# A nanobody against an HPt domain-containing protein from Thiohalobacter

The surface we followed lay on an HPt domain-containing protein from Thiohalobacter. It took in two helical stretches, where charged and polar side chains sat among small and branched hydrophobic ones, and the proline-rich loop beyond them.

The target sequence, possibly one domain of the protein: MVSTDDTETVQAQLQALHERYQLALPERLAELNAHGQRLCRDGWEQGLAEQLQRELHNLAGGASTFGHPELGQAAGVLEQQLRRWLERDALPPASECEAFRDRLQSLAQLATAAPVPPPTAPTLPRR

The starting nanobody: EVQLVESGGGLVQAGGSLRLSCVASGITSSLPNGAWYRQPPGNERDWVATIIDDEPLYADSVKGRFTVSRDNAKNTLYLQMNSLEPEDTATYYCWDRANKIWGQGTLVTVSS

The two are predicted to dock like this:
């Protein structure tokens, strides 16, 4: 028999997963940025580019799941750009690589979820 | 203090278009990281579109139909909504990430 305690336990577990994701996110973004810096500074390296593509893929899925849809979409755009470069098996122009690196760095701005919009509930003036 | 005012909502038939505006007033801090969210009746808030560093981002459900843009001279964020569907019915909110403020919302109703 499912009780109200079981429901509260599931809700607490879901909240804990969200909290753990939020706590880990800065380190995951720092690793992505470090890989992007190496790729653009030290020259194109296929294995690193493929690793970064997988990291962006995982970020896109995880961020969407854990309340960061803007981050997830941005990660997906960057993943697609990287996949296009990998399919060509050619170095991107330096300016495009620098722009890509800068966009990786901007992902941190999207890691903070927007607050819930004002509801029509008691936190708003009544009519 | 920055205040956001959305406008442009209303009733439109399916297949129609609307253009929403979000005007930032008070100070000239632009909407470089502005976003549109919507809350359908009886449902949770959904992200719609964001513009960050002149890069537009869209939720999958609106790609190809909606366009977010910005006019910095007017401190205005726009959402051009084309090919509207009844599922787009919602209160649309502007979010200014820099100042961490919401607008009051503008209702869009799409009739079938």
């Amino acid at each position: 028999m499912v009780s109200t305690d079981d429901t509260e336990t599931v809700q607490a577990q879901l909240q804990a997963l969200h909290e753990r994701y939020q706590l880990a996110l800065p380190e995951r973004l720092a690793e992505l940025n470090a890989h992007g810096q190496r790729l653009c500074r030290d020259g194109w390296e296929q294995g690193l580019a493929e690793q970064l593509q997988r990291e962006l893929h995982n970020l896109a899925g995880g961020a969407s799941t854990f309340g960061h849809p803007e981050l997830g979409q941005a990660a997906g755009v960057l993943e697609q750009q990287l996949r296009r470069w990998l399919e060509r098996d050619a170095l991107p122009p330096a300016s495009e690589c620098e722009a890509f690196r800068d966009r990786l760095q901007s992902l941190a701005q999207l890691a903070t979820a927007a607050p819930v919009p004002p509801p029509t509930a008691p936190t708003l003036p009544r009519r | 203090e920055v205040q956001l005012v959305e406008s442009g909502g209303g009733l439109v038939q399916a297949g129609g278009s609307l253009r929403l505006s979000c005007v930032a007033s008070g100070i000239t801090s632009s909407l470089p990281n502005g976003a549109w969210y919507r809350q359908p009746p009886g449902n949770e808030r959904d992200w719609v579109a964001t513009i960050i560093d002149d890069e537009p981002l869209y939720a999958d459900s609106v790609k190809g139909r909606f366009t977010v843009s910005r006019d910095n001279a007017k401190n205005t964020l726009y959402l051009q909504m084309n090919s509207l569907e009844p599922e787009d019915t919602a209160t649309y909110y502007c979010w200014d990430r820099a100042n961490k403020i919401w607008g009051q919302g503008t209702l869009v109703t799409v009739s079938s």

Nothing was measured at the bench; every structure and outcome here was a computed prediction. Residues were numbered sequentially along each chain, not by an antibody scheme. In each trial, a script made substitutions in the best nanobody so far, which we call the template.

Trial 1. We began with leucine 57 to phenylalanine in CDR2 and arginine 97 to threonine in CDR3. The starting nanobody could not be placed reliably on the target, so neither old residue had known partners. Following these substitutions, predicted binding was reduced. The variant could not be placed either, leaving no contacts to explain why.

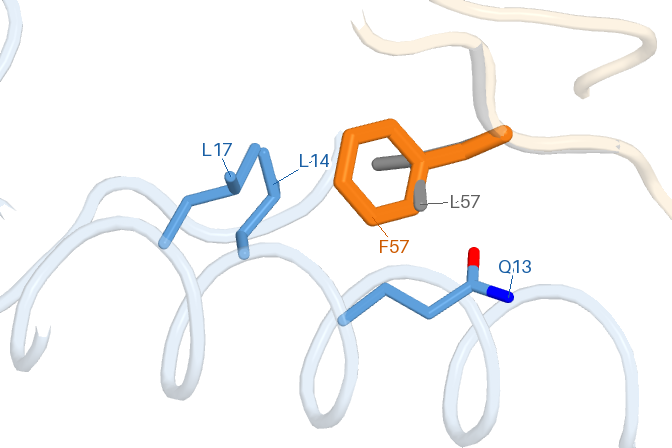
Leucine 57 to phenylalanine near target Gln13, Leu14 and Leu17, with the old binder laid onto the new pose; the old side chain is gray, the new one orange and the target's residues blue. Only one of the repeated predictions is pictured each time, with dashes for its possible hydrogen bonds; the discussion ignores those that don't recur across predictions.

Trial 2. Next came glutamate 55 to aspartate and leucine 57 to proline, both in CDR2 and without assignable contacts. Upon these changes, the complex was predicted to form less readily. Proline restricts the backbone and may have distorted the loop, but with the pose still uncertain, that was a guess.

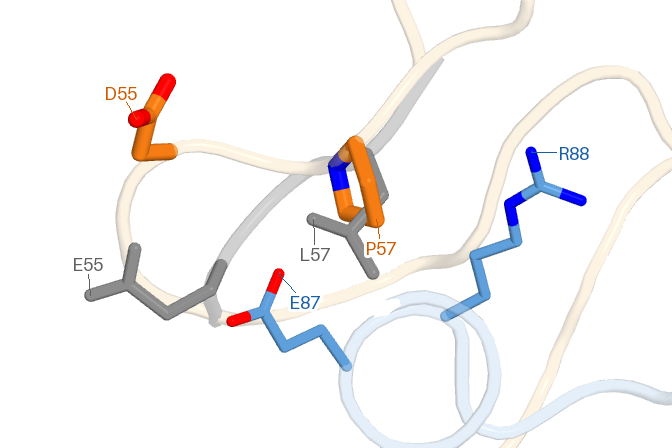
Leucine 57 to proline and glutamate 55 to aspartate near target Glu87 and Arg88, in the new pose.

Trial 3. Alanine 35 to valine in CDR1 was paired with isoleucine 52 to valine in CDR2, again with no known partners. It seemed that the pair left predicted affinity lower. Both changes were chemically modest, and no trustworthy interface emerged to account for the loss.

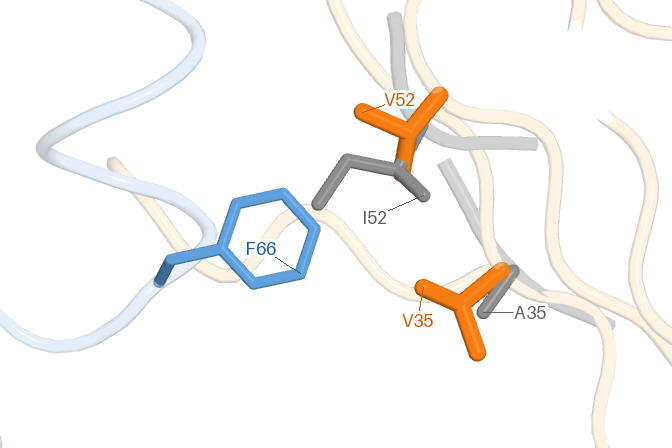
Isoleucine 52 to valine and alanine 35 to valine near target Phe66, in the new pose.

Trial 4. Threonine 50 to arginine in CDR2 came with arginine 97 to phenylalanine, neither having defined contacts. The computed binding call was a loss. A positive charge had effectively moved between loops, but without a settled pose we could not tell what it faced.

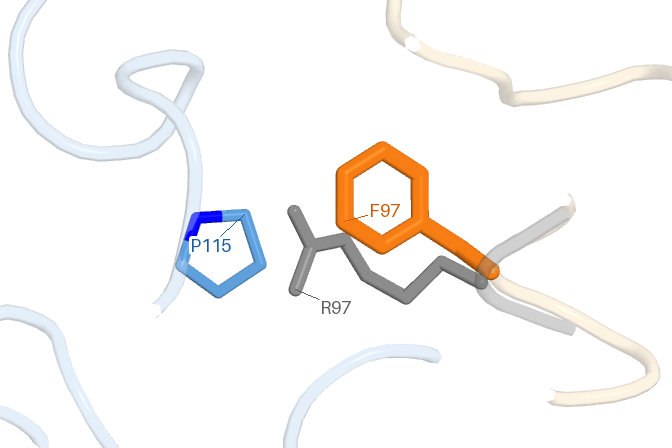
Arginine 97 to phenylalanine near target Pro115, in the new pose.

Trial 5. Isoleucine 52 to threonine and tyrosine 58 to threonine shrank two CDR2 side chains whose partners were unknown. Once they were made, the modelled interaction was undermined. The placement remained too doubtful to supply a reason, and the starting nanobody stayed the template.

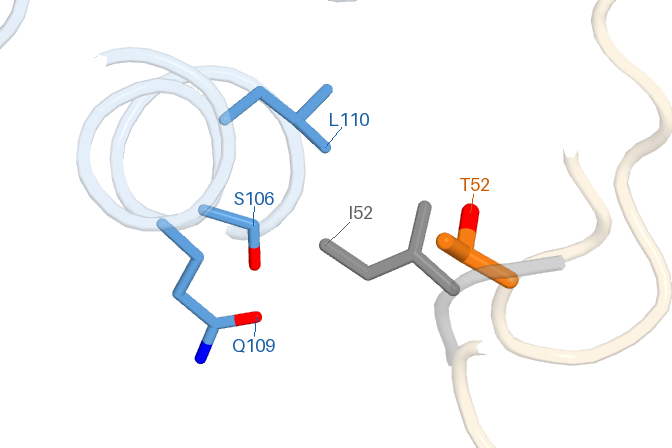
Isoleucine 52 to threonine near target Ser106, Gln109 and Leu110.

Trial 6. Aspartate 53 to glycine in CDR2 accompanied alanine 98 to leucine in CDR3, both without known partners. Following these substitutions, predicted binding was greatly enhanced, and the variant became the template. The nanobody now had a definite pose, yet neither new residue made steady contact with the target. Removing a charge, freeing the backbone or reshaping CDR3 might have helped neighbouring residues engage, but the contacts did not say, and neither substitution could be credited alone.

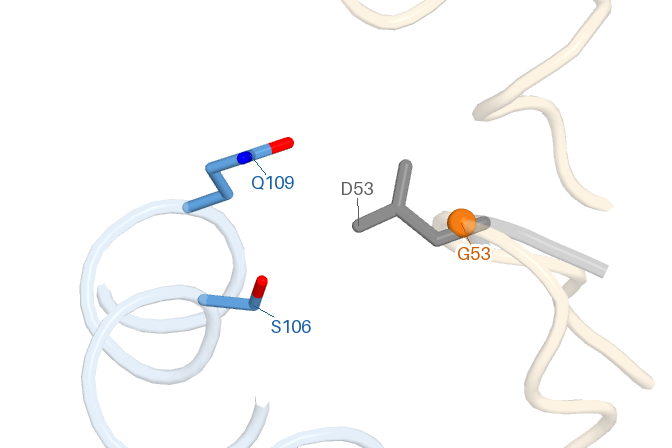
Aspartate 53 to glycine near target Ser106 and Gln109.

Trial 7. We then saw leucine 57 to aspartate and arginine 97 to lysine. In the template, Leu57 rested against target Gln73 and Ala74, and Arg97 formed a salt bridge with target Glu70. Upon these changes, the complex was predicted to form far less readily, and its pose became unreliable. Aspartate probably suited a packing site poorly, while lysine kept the charge but lacked arginine's broad hydrogen-bonding group.

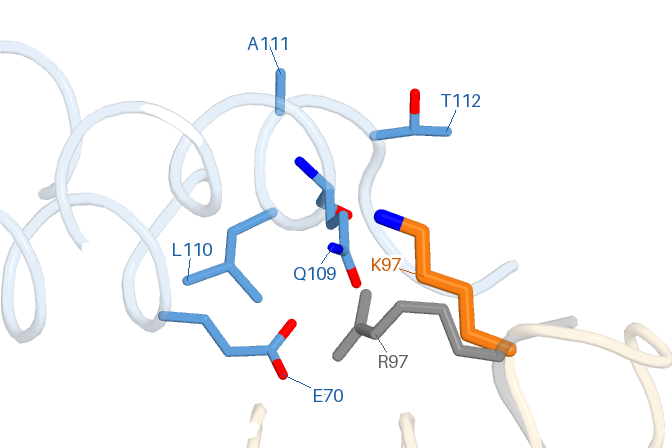
Arginine 97 to lysine, laid onto the earlier pose, near target Glu70, Gln109 and Leu110.

Trial 8. Glutamate 55 to tyrosine and arginine 97 to phenylalanine replaced residues that formed salt bridges with target Arg103 and Glu70, respectively. It seemed that these substitutions left predicted affinity lower. The nanobody sat differently, with Tyr55 against target Gln105, Ser106, Ala108 and Gln109, and Phe97 against target Ala30. The aromatic packing apparently did not make up for the arrangement it displaced.

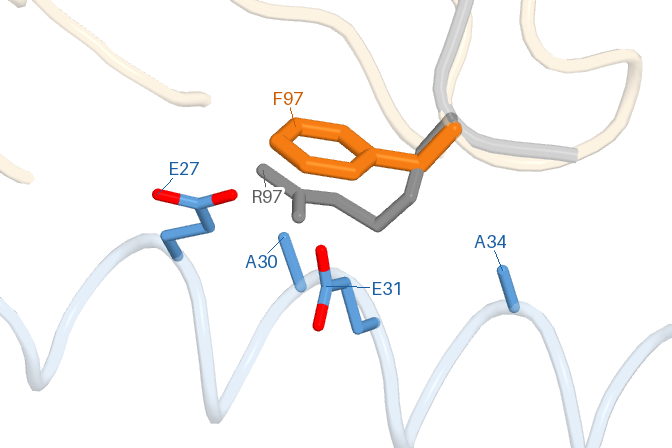
Arginine 97 to phenylalanine near target Glu27, Ala30, Glu31 and Ala34, in the new pose.

Trial 9. Glutamate 55 to methionine came with tyrosine 58 to arginine. Glu55 had paired with target Arg103, while Tyr58 only grazed target Gln73. The computed binding call was a large gain, and this became the template. Met55 lay against target Ala74 and Arg103, the nanobody's Asp54 took over the salt bridge, and Arg58 still only brushed target Gln73. Plausibly, the loop gained hydrophobic packing without giving up its charge pair, though the substitutions were not tested separately.

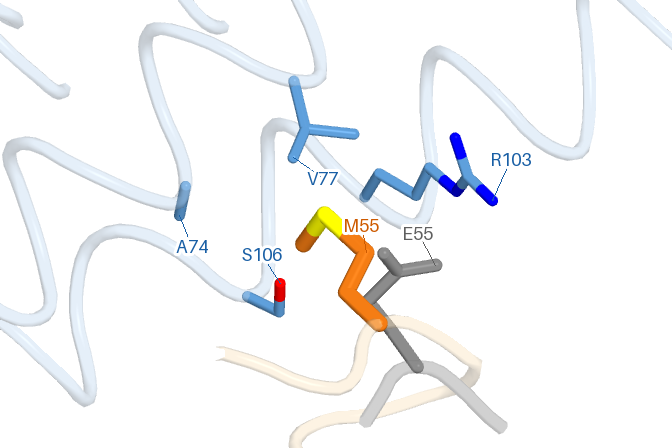
Glutamate 55 to methionine near target Ala74, Val77, Arg103 and Ser106.

Trial 10. Leucine 57 to tryptophan and arginine 58 to glutamine followed. Leu57 had covered target Gln73 and Ala74, with Arg58 just reaching the former. Once the changes were made, the modelled interaction was severely undermined. The pose shifted, bringing Trp57 against target Ala74, Val77 and Arg103. The nanobody's Arg45 reached target Pro118, and its Met55 traded target Ala74 for Asp102. Its Asp54 lost the bridge to target Arg103, and its Asp60 the hydrogen bond to target Gln73. The bulky ring may have made room for itself at the expense of these polar contacts.

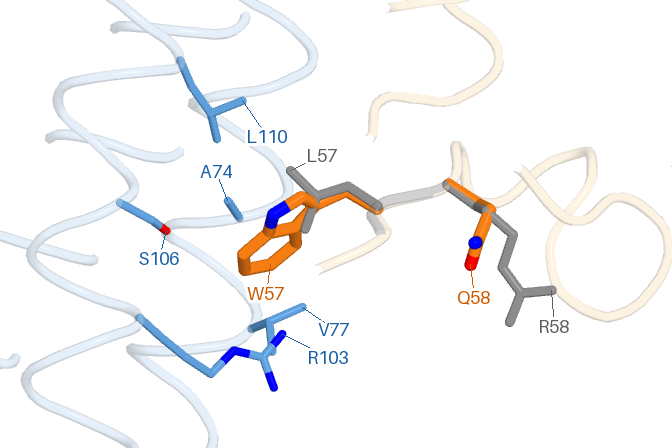
Leucine 57 to tryptophan and arginine 58 to glutamine near target Ala74, Val77 and Arg103, in the new pose.

Trial 11. Threonine 50 to lysine was combined with leucine 57 to methionine. Thr50 had nestled against target Glu70 and hydrogen-bonded to it, while Leu57 sat on target Gln73 and Ala74. Following these substitutions, predicted binding was sharply reduced, and no dependable pose remained. Lysine might look attractive beside a glutamate, but it may have been too long for the space, and methionine may have fitted less snugly than leucine.

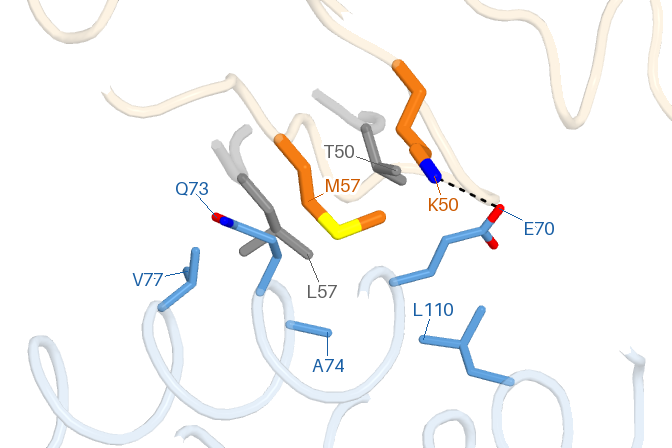
Leucine 57 to methionine and threonine 50 to lysine near target Glu70, Gln73 and Ala74.

Trial 12. Proline 32 to tyrosine in CDR1 came with arginine 58 to tyrosine. Pro32 had no lasting target contact, and Arg58 only skimmed target Gln73. Upon these changes, the complex was predicted to form about as readily, and the template was kept. The tyrosines were as peripheral as the residues they replaced. Since Tyr58 had been restored, this suggested, without isolating it, that methionine mattered more in trial 9.

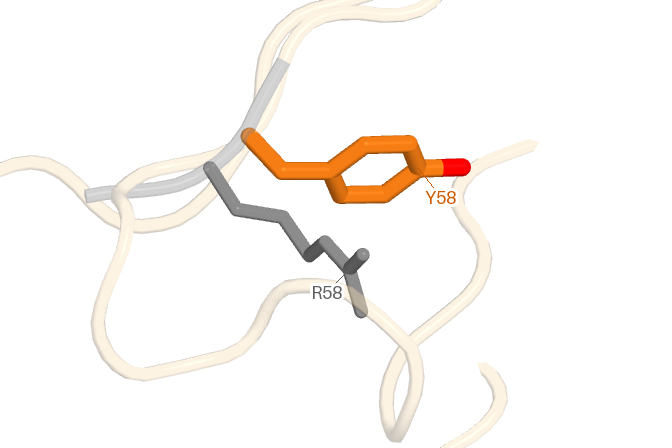
Arginine 58 to tyrosine, with no target residue close enough to be drawn.

Trial 13. Threonine 50 to asparagine and leucine 57 to arginine altered the hydrogen-bond partner of target Glu70 and the side chain lying over target Gln73 and Ala74. It seemed that they left predicted affinity far lower, with no credible placement. Asparagine can donate a hydrogen bond, but perhaps not with threonine's geometry, and arginine brought length and charge where a compact hydrophobic group had been.

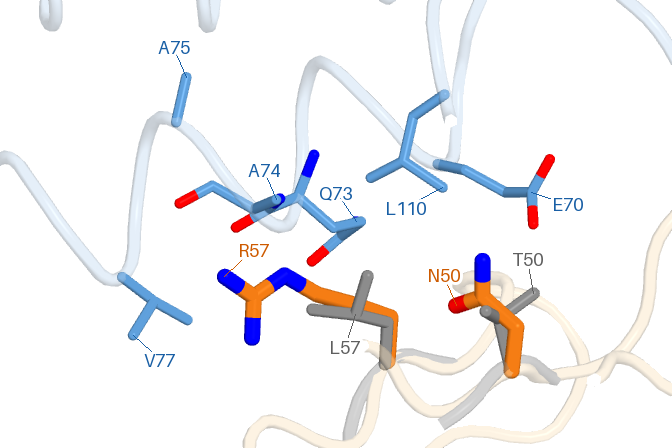
Leucine 57 to arginine and threonine 50 to asparagine, laid onto the earlier pose, near target Glu70, Gln73 and Ala74.

Trial 14. Methionine 55 to lysine joined leucine 57 to valine. Both old residues touched target Ala74, with Met55 also against target Arg103 and Leu57 against target Gln73. The computed binding call was a large loss, and the pose was no longer well defined. Lysine was probably repelled by target Arg103, and the shorter valine may have added to the cost.

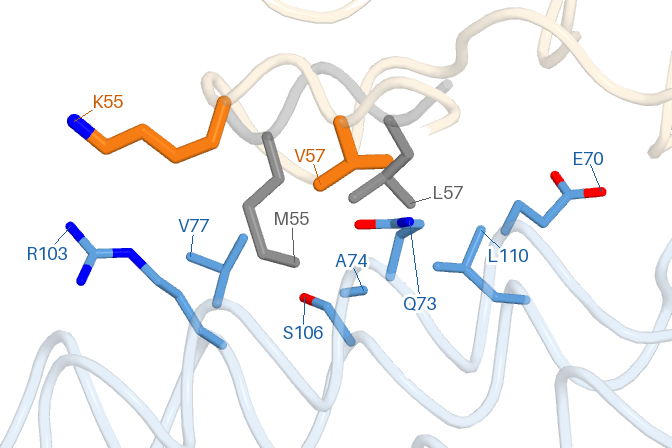
Leucine 57 to valine and methionine 55 to lysine near target Gln73, Ala74 and Arg103.

Trial 15. Leucine 57 to valine, over target Gln73 and Ala74, was now paired with isoleucine 52 to tyrosine. Ile52 had fitted against target Ser106, Gln109 and Leu110. Once these were made, the modelled interaction was undermined. Val57 kept leucine's partners, but Tyr52 held only target Ser106 and Leu110, and the nanobody's Met55 lost target Ala74. The ring may have loosened the loop's packing. Because a pose survived with valine here, lysine looked the likelier cause of the steeper fall in trial 14.

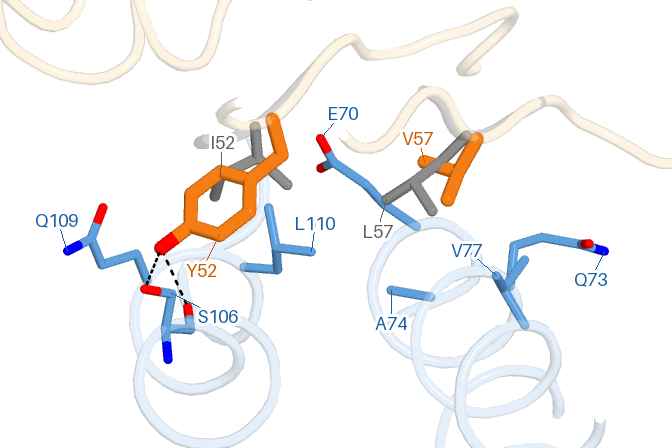
Isoleucine 52 to tyrosine and leucine 57 to valine near target Gln73, Ala74, Ser106 and Leu110, in the new pose.

Trial 16. Leucine 57 to aspartate came with arginine 97 to threonine. Leu57 lay on target Gln73 and Ala74, while Arg97 bridged to target Glu70 and leaned on target Gln109. Following these substitutions, predicted binding was greatly reduced, and contacts could no longer be assigned. Adding an acid and removing a base probably made the nanobody a poor match for the surface around target Glu70.

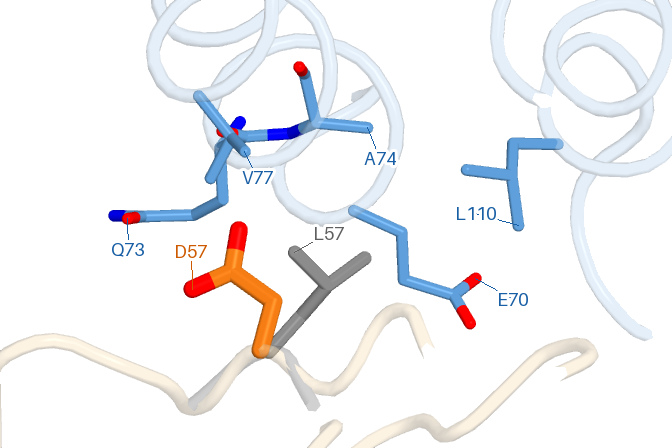
Leucine 57 to aspartate, laid onto the earlier pose, near target Glu70, Gln73, Ala74 and Val77.

Trial 17. Isoleucine 52 to glutamine accompanied arginine 97 to asparagine. Both old residues touched target Gln109, with Ile52 also meeting target Ser106 and Leu110, and Arg97 pairing with target Glu70. Upon these changes, the complex was predicted to form far less readily, without a convincing pose. Neutral amides presumably replaced neither the hydrophobic packing nor the salt bridge.

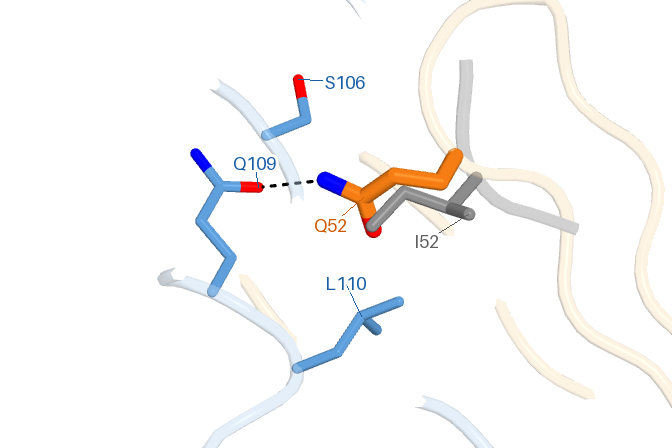
Isoleucine 52 to glutamine near target Ser106, Gln109 and Leu110.

Trial 18. Threonine 50 to isoleucine and arginine 97 to glutamine changed residues that held target Glu70 by a hydrogen bond and a salt bridge, respectively. It seemed that they left predicted affinity far lower, and the placement became uncertain. With both the hydroxyl and the positive charge gone, the target's carboxylate was probably left short of partners.

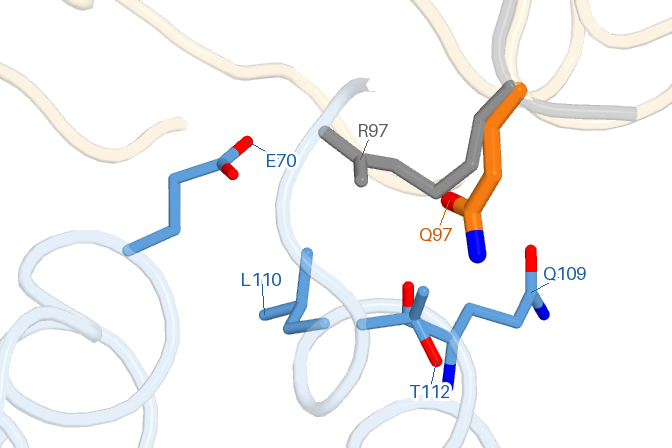
Arginine 97 to glutamine, laid onto the earlier pose, near target Glu70, Gln109, Leu110 and Thr112.

The best design was the template from trial 9, with a confidently modelled interface and far better predicted binding than the start. It carried aspartate 53 to glycine, glutamate 55 to methionine, tyrosine 58 to arginine and alanine 98 to leucine.

Its sequence: EVQLVESGGGLVQAGGSLRLSCVASGITSSLPNGAWYRQPPGNERDWVATIIGDMPLRADSVKGRFTVSRDNAKNTLYLQMNSLEPEDTATYYCWDRLNKIWGQGTLVTVSS

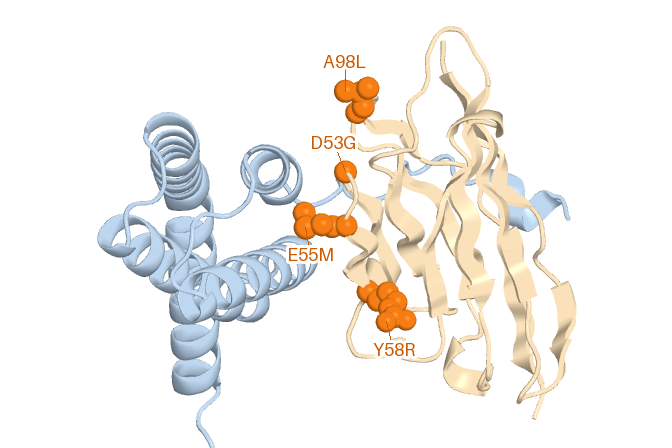
The whole final complex, with the target pale blue, the binder pale orange and the side chains that differ from the start as orange spheres.

So what did this target want? The predictions favored surrounding its Glu70 with polar partners: the binder's small hydroxyl-bearing Thr50, its framework Tyr37 and its charged Arg97. Along the helices they favored medium-sized hydrophobic side chains, with Ile52 on target Ser106, Gln109 and Leu110, Met55 on target Ala74 and Arg103, and Leu57 on target Gln73 and Ala74. The binder's Asp54 supplied the acid for target Arg103.

Other contacts were never varied. The binder's Trp95, Trp102 and Arg45 covered the target's proline-rich loop, its Trp47 lay on target Pro69, Glu70 and Gln73, and hydrogen bonds joined its Asn33 to target Gln109 and its Asp60 and Lys63 to target Gln73.

The predictions also favored keeping the binder's Gly53 and Leu98 together, and allowed some latitude at its positions 32 and 58. Bearing in mind that substitutions always came in pairs, they argued against lysine at 55, charge or a large ring at 57, a polar or aromatic residue at 52, and every replacement tried for Thr50 or Arg97.